# Mutating a minibinder against type II secretion system protein N

The target was type II secretion system protein N from Pseudomonadota.

Target sequence: TPFTTLDLQGDVRLGWPDWRMIGQNAFGQLTVTIDSMSSRVSRVKPLGSYRAVLQAKGTDADLDLSTTQGPLFLDGHGSFGPGHGSFRGTAHAAPEQQANLAGLLNLLGHPIGNNQVSLIFGDATR

Starting binder: MSSVVEVKADEDASPAEIEELVRSARRLLRILLSGDISAAAEIMKVLINLQRLGSKVLALRMREDGAIYEIWIVISKGNGEVYIRRVKSSSQ

Co-folded model of the target and the binder:
Amino acid sequence: TPFTTLDLQGDVRLGWPDWRMIGQNAFGQLTVTIDSMSSRVSRVKPLGSYRAVLQAKGTDADLDLSTTQGPLFLDGHGSFGPGHGSFRGTAHAAPEQQANLAGLLNLLGHPIGNNQVSLIFGDATR
Amino acid sequence: MSSVVEVKADEDASPAEIEELVRSARRLLRILLSGDISAAAEIMKVLINLQRLGSKVLALRMREDGAIYEIWIVISKGNGEVYIRRVKSSSQ
């Protein structure tokens, strides 16, 4: 994926405050945060801070990605489970960093105008 | 190739439990470094395995791709946290 070529760094925290198992099904919320993310391929440091919330719903899970601090803004939603997974979202840069982040945005996704790119991952379409 | 540099675990943790905690930490680190969003299901599997261990605390340092990572795992019944950070070298 485009993210694997970026050598991402940051302080990562995963937390699940109320996790339940019923048979083989998992239920609960997993929060993943990345603070002060940076990448070897960008001179803009940090790129931002992000939060991903995963909602476990048995064998499947929903994922919501959001940005807590820019200048690189990411957001999106995904759905994952046995044998399937997809994610759809967008990315853009704060106006002051648009020129500096244009290259990174083009690596992350397909341009959709107005300094935004679409982020689409996975094989399944819905 | 990843390798464990240092491990500290609960006094109650068996060698087998420590091995499983280390395997889980290594897998989480590799998933997060890959940035592969399709790996969400694999993260879920690791968390399920961690929760089966019951209450445990592990701190470790792991070398991966030429860097040292500090990983802290704290598991309680029905909840837990993992912290991962890259250690900045002061000399090499």
């Amino acid at each position: 994926t485009p993210f694997t070529t970026l050598d991402l760094q940051g302080d990562v925290r995963l937390g699940w405050p109320d996790w339940r198992m019923i048979g083989q099904n998992a239920f609960g919320q997993l929060t993943v945060t990345i603070d002060s993310m940076s990448s070897r391929v960008s001179r803009v440091k940090p790129l931002g801070s992000y939060r991903a919330v995963l909602q476990a719903k048995g064998t499947d899970a929903d994922l919501d990605l959001s940005t807590t601090q820019g200048p690189l803004f990411l957001d999106g939603h995904g759905s994952f489970g046995p044998g399937h997974g997809s994610f759809r979202g967008t990315a853009h840069a704060a106006p002051e960093q648009q020129a500096n982040l244009a290259g990174l945005l083009n690596l992350l996704g397909h341009p959709i105008g107005n300094n935004q790119v679409s982020l689409i991952f996975g094989d399944a379409t819905r | 190739m990843s390798s464990v540099v240092e491990v500290k675990a609960d006094e109650d943790a068996s060698p087998a439990e420590i091995e499983e905690l280390v395997r889980s930490a290594r897998r989480l680190l590799r998933i997060l470094l890959s940035g592969d969003i399709s790996a969400a299901a694999e993260i879920m599997k690791v968390l399920i395995n961690l929760q089966r261990l019951g209450s445990k605390v592990l701190a470790l340092r792991m070398r991966e791709d030429g860097a040292i990572y500090e990983i802290w795992i704290v598991i309680s019944k029905g909840n837990g946290e993992v912290y991962i950070r890259r250690v900045k070298s002061s000399s090499q």

All structures and binding changes described here were predicted by computation, and none was measured.

Mutant 1. G80→E was predicted to bind more weakly than the starting design, which remained the current lead. In binder strand 4, glutamate kept the backbone hydrogen bond to target W16 and added side-chain contact with it. However, binder G78 lost its backbone bond to target W19, and binder N79 left target P17, suggesting that the added side chain displaced this end of the strand.

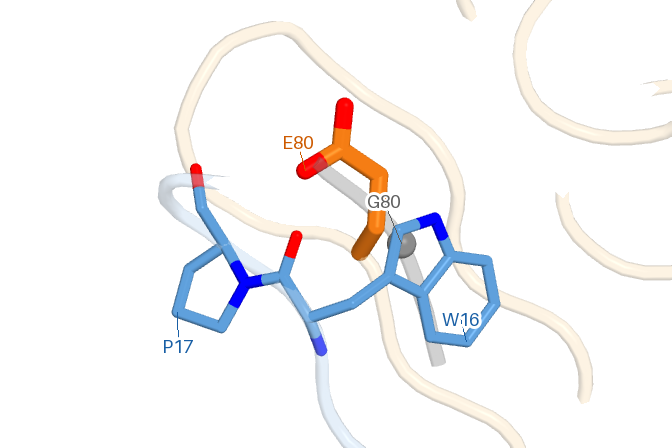
G80→E beside target W16 and P17, with the old side chain gray, the new one orange and target residues blue. Each close-up shows one of several predicted models, with close polar atoms joined by dashes; a bond that most other predictions lack is treated as absent in the text.

Mutant 2. Incorporating Y83→F left predicted affinity about the same, and the mutation was not kept. This strand 4 ring still lay against target R13 and now also met D11, so the tyrosine hydroxyl appeared dispensable.

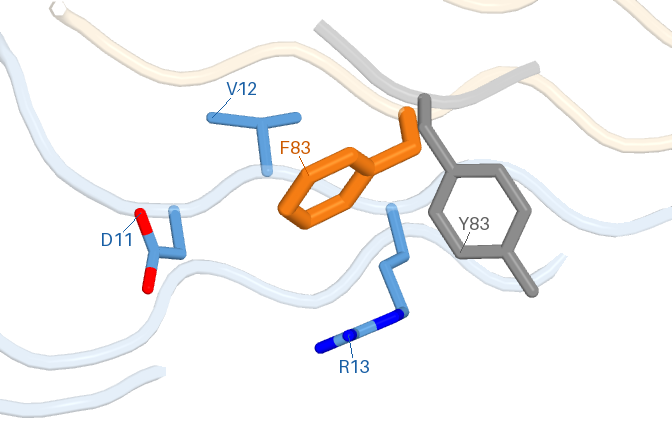
Y83→F with target D11, V12 and R13.

Mutant 3. L47→K was classed as sharply lowering predicted affinity. In binder helix 2, leucine had nestled against target W16 and L30; with lysine, no reliable binding arrangement emerged. Burying a charge among those nonpolar side chains was probably too costly.

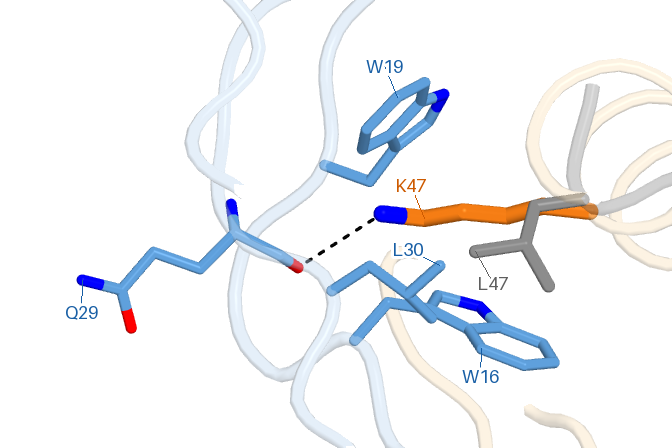
L47→K with target W16, W19, Q29 and L30.

Mutant 4. Once G80→D was introduced, modelled binding became far weaker. Like glutamate, aspartate touched target W16 and kept the backbone bond, while the neighboring links to target W19 and P17 disappeared. Binder L32 also left target V12. Gains elsewhere, including a hydrogen bond from binder Y83 to target D11, evidently did not compensate.

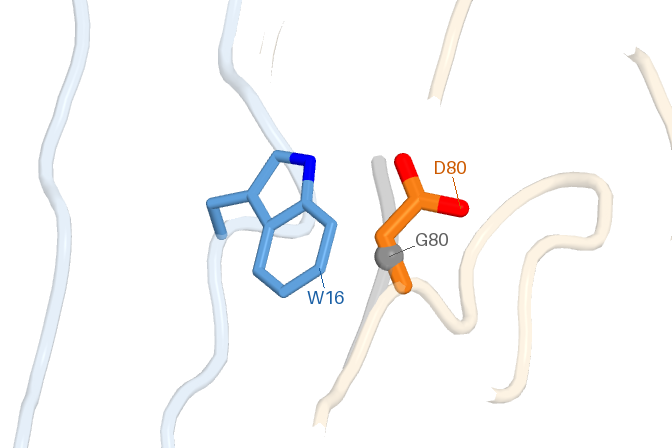
G80→D beside target W16.

Mutant 5. Bearing Y83→E, the binder was predicted to bind much less strongly. Tyrosine had rested against target R13, but the mutant could not be placed with confidence. Although glutamate can pair with arginine, this site seemed to need the broad face of a ring.

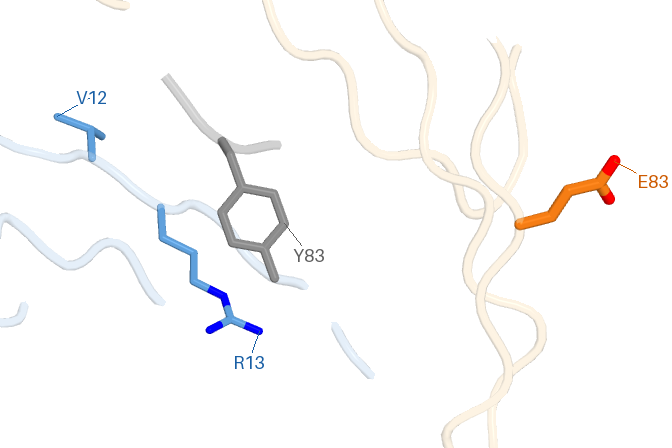
Y83→E overlaid on the earlier design's pose, with target V12 and R13.

Mutant 6. S34→A and the current lead were about equivalent in predicted binding, so serine stayed. Either residue in binder helix 1 only grazed target F3, which may explain the indifference. A new hydrogen bond from binder Y83 to target D11 brought no evident benefit.

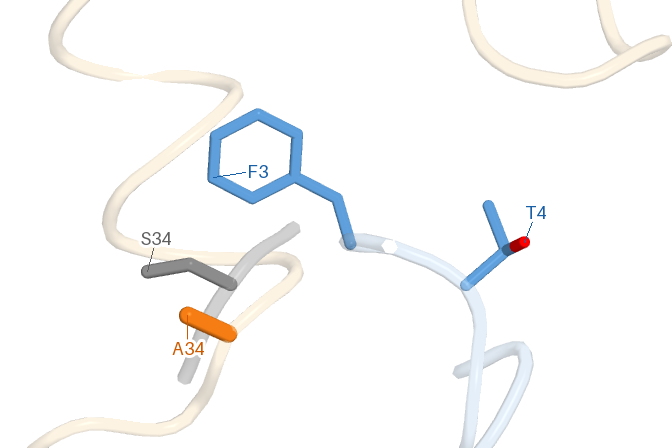
S34→A near target F3 and T4.

Mutant 7. Incorporating A41→L raised predicted affinity, and this mutant became the current lead. Alanine in binder helix 2 had made no lasting contact, whereas leucine reached target F80 and G81. Binder R52 also gained a hydrogen bond to the backbone of target G23. The longer side chain probably helped by covering nonpolar surface beyond alanine's reach.

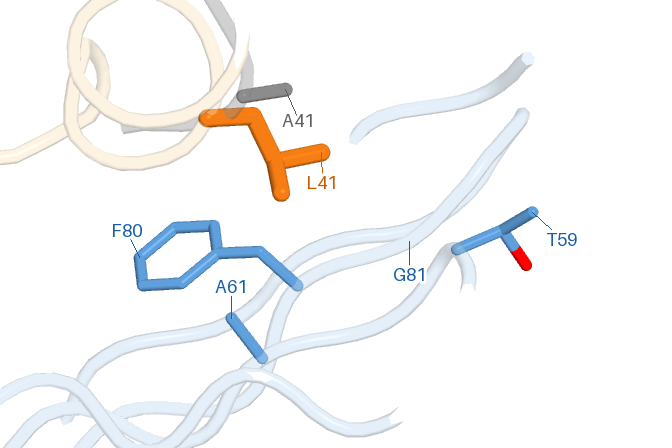
A41→L with target T59, A61, F80 and G81.

Mutant 8. M44→L was classed as roughly preserving predicted affinity and was not adopted. In helix 2, leucine retained methionine's contacts with target L54 and A56 but exchanged A61 for W19 and L30. Binder L47 gained target W19, while binder Q51 lost target M21. Either hydrophobic side chain apparently suited this patch.

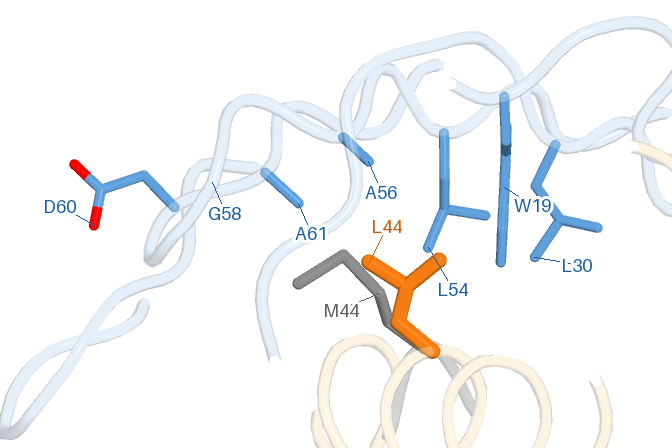
M44→L among target W19, L30, L54, A56 and A61.

Mutant 9. Once I37→Y was introduced, the design became a weaker binder in the model. Isoleucine in this binder loop had touched target F87; tyrosine met G122 instead. Binder helix 2 also lost contacts with target A56, A26 and M21. The long, hydroxyl-tipped side chain may have fitted poorly in these nonpolar surroundings.

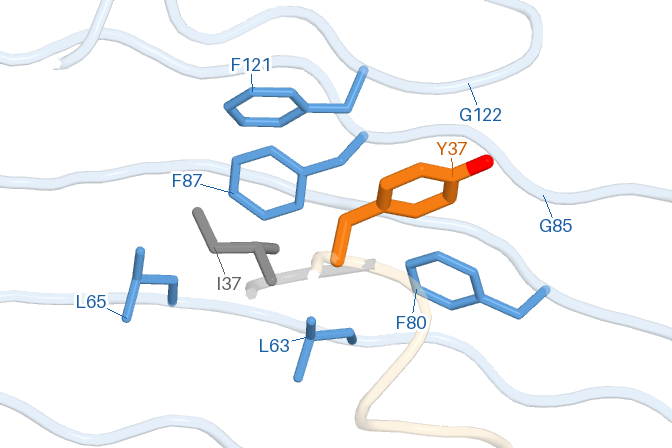
I37→Y with target L63, F80, F87, F121 and G122.

Mutant 10. Bearing G80→Q, the binder was expected to bind far less strongly. Glutamine kept the backbone bond and added hydrogen bonds to the backbone of target W16 and P17, but binder A40 and L41 lost target F80, and binder M44 lost target A56. Since glutamine is neutral, the common problem at binder position 80 was probably bulk or the loss of glycine's flexibility.

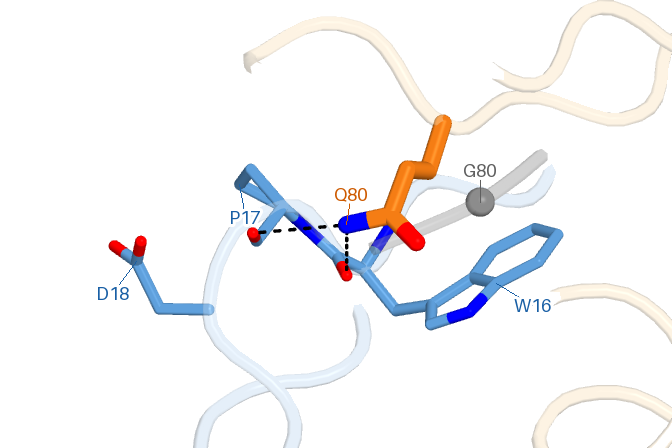
G80→Q beside target W16, P17 and D18.

Mutant 11. V82→Q was far weaker than the current lead in predicted binding. Valine in strand 4 had formed a backbone hydrogen bond with target L14 and tucked its side chain against L14 and W16. Glutamine yielded no dependable complex, plausibly because its polar amide was ill suited to that hydrophobic site.

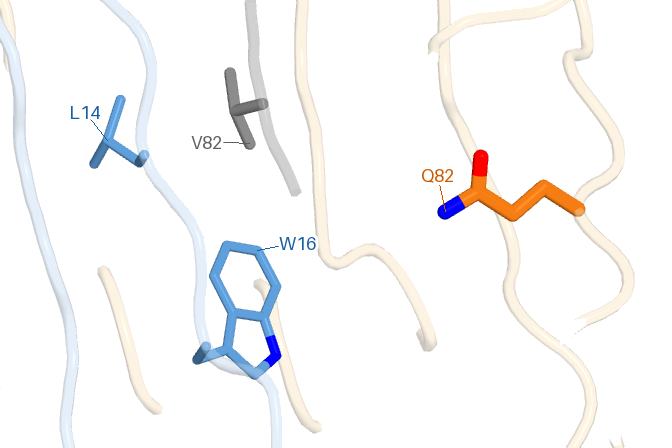
V82→Q overlaid on the earlier design's pose, with target L14 and W16.

Mutant 12. Incorporating I48→S boosted predicted affinity, and it joined A41→L in the current lead. Isoleucine in helix 2 had contacted target M21 and A26; serine kept M21 and hydrogen-bonded to target W19. Binder M44 and L47 gained target D60 and W19, respectively, although binder Q51 left target M21 and binder R52 lost its bond to target G23. The new hydrogen bond, or closer seating of the helix, may have outweighed those losses.

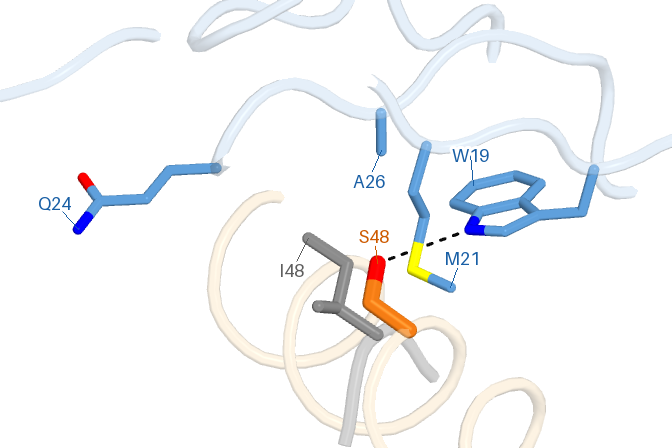
I48→S with target W19, M21, Q24 and A26.

Mutant 13. Y83→F, tested in the new lead, was again predicted to roughly preserve affinity and was not retained. Both rings leaned on target R13, supporting the inference that the ring mattered more than the hydroxyl.

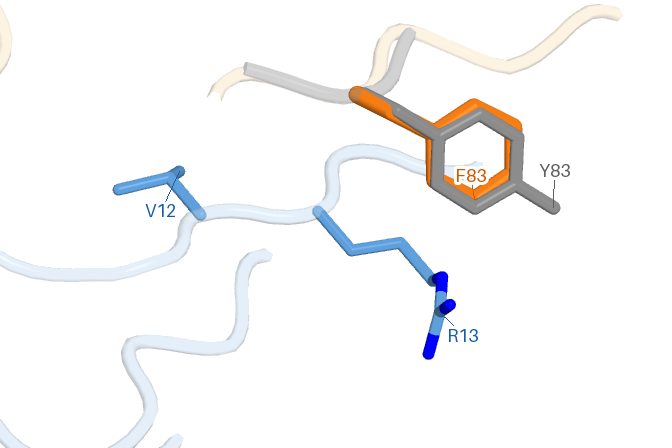
Y83→F beside target V12 and R13.

Mutant 14. Once E81→P was introduced, computed binding became much weaker. Glutamate in strand 4 had only brushed target L14, G15 and W16, whereas proline contacted R13. Among other rearrangements, binder G78 traded its backbone bond with target W19 for one to W16, and binder L32 lost target V12. Proline restricts the backbone and lacks an amide hydrogen, so it probably distorted the strand.

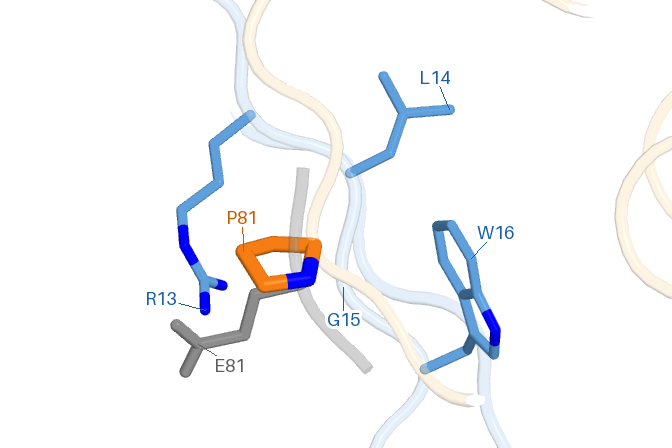
E81→P with target R13, L14, G15 and W16.

Mutant 15. Bearing L33→K, the binder had essentially unchanged predicted affinity, and leucine stayed. Lysine in helix 1 preserved the backbone bond to target L8 and added a backbone bond and a salt bridge with target D7. These extra contacts did not explain the neutral result, though exposed salt bridges often contribute little.

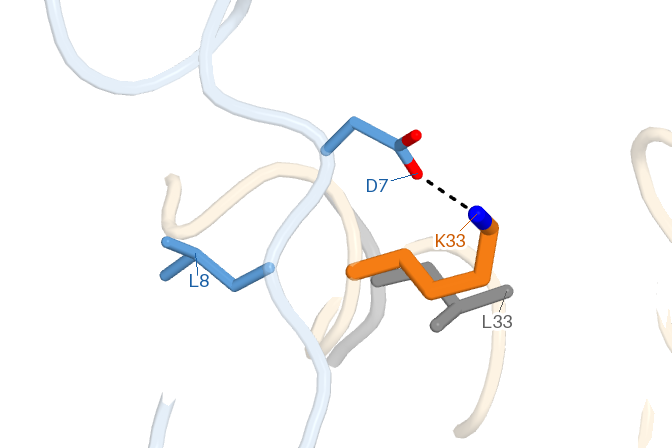
L33→K beside target D7 and L8.

Mutant 16. A40→V roughly matched the current lead in modelled binding and was set aside. Alanine in helix 2 had touched target F80, and valine additionally reached L54 and L63. There seemed to be room for a slightly larger nonpolar group, but no reward for it.

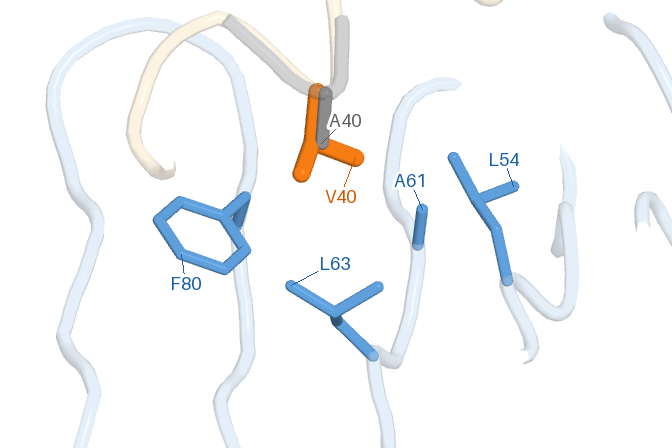
A40→V among target L54, A61, L63 and F80.

Mutant 17. Incorporating I37→F made little difference to predicted affinity, so isoleucine remained. Both loop residues contacted target F3, F87 and F121, and the backbone of binder G35 gained a hydrogen bond to target T1. Tolerance of this ring suggested that tyrosine's hydroxyl had been the difficulty, although tyrosine was tested in an earlier lead.

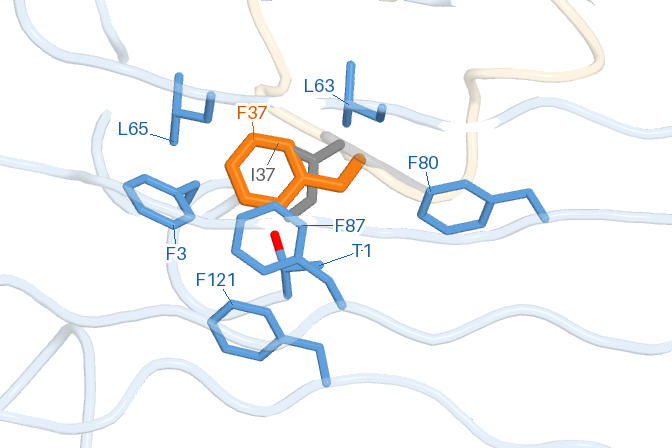
I37→F with target T1, F3, F87 and F121.

Mutant 18. V82→R was classed as greatly lowering predicted affinity. Where valine had fitted against target L14 and W16, arginine gave no trustworthy bound structure. As with glutamine, a long polar side chain seemed incompatible with this hydrophobic strand position.

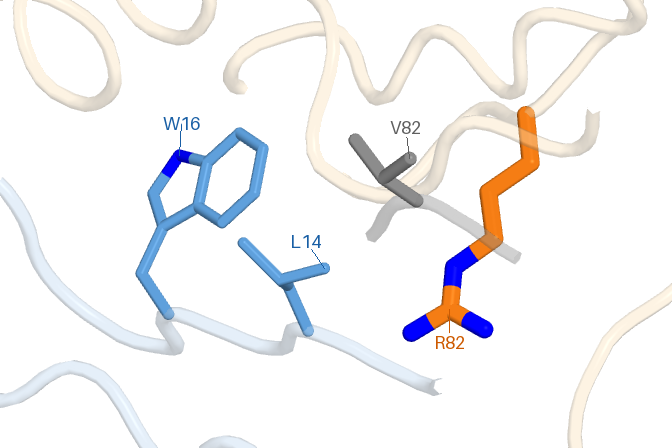
V82→R overlaid on the earlier design's pose, with target L14 and W16.

The best design overall carried A41→L + I48→S and was predicted to bind far more strongly than the starting design.

Final binder: MSSVVEVKADEDASPAEIEELVRSARRLLRILLSGDISAALEIMKVLSNLQRLGSKVLALRMREDGAIYEIWIVISKGNGEVYIRRVKSSSQ

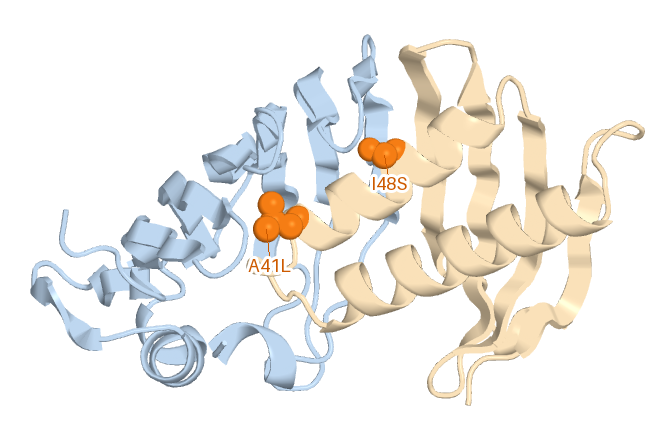
The final complex, with the target pale blue, the binder pale orange and the side chains of A41→L + I48→S as orange spheres.

The predictions favored a binder whose strand 4 paired with the target backbone, joining binder G78, G80, V82 and I84 to target W19, W16, L14 and V12, respectively. Along that strand they preferred glycine at 80, nonpolar valine at 82 and an aromatic ring at 83 against target R13.

They also favored hydrophobic side chains in the binder's loop and helix 2: isoleucine or phenylalanine at 37 among the target's phenylalanines, alanine or valine at 40 and leucine at 41 against target F80, methionine or leucine at 44 near target L54, and leucine at 47 against target W16 and L30. Binder position 48 did better with a small serine that hydrogen-bonded to target W19.

The changes to avoid in the binder, according to the predictions, were added bulk at 80, proline at 81, long polar or charged residues at 47, 82 and 83, and tyrosine at 37. Extra contacts alone did not ensure stronger modelled binding.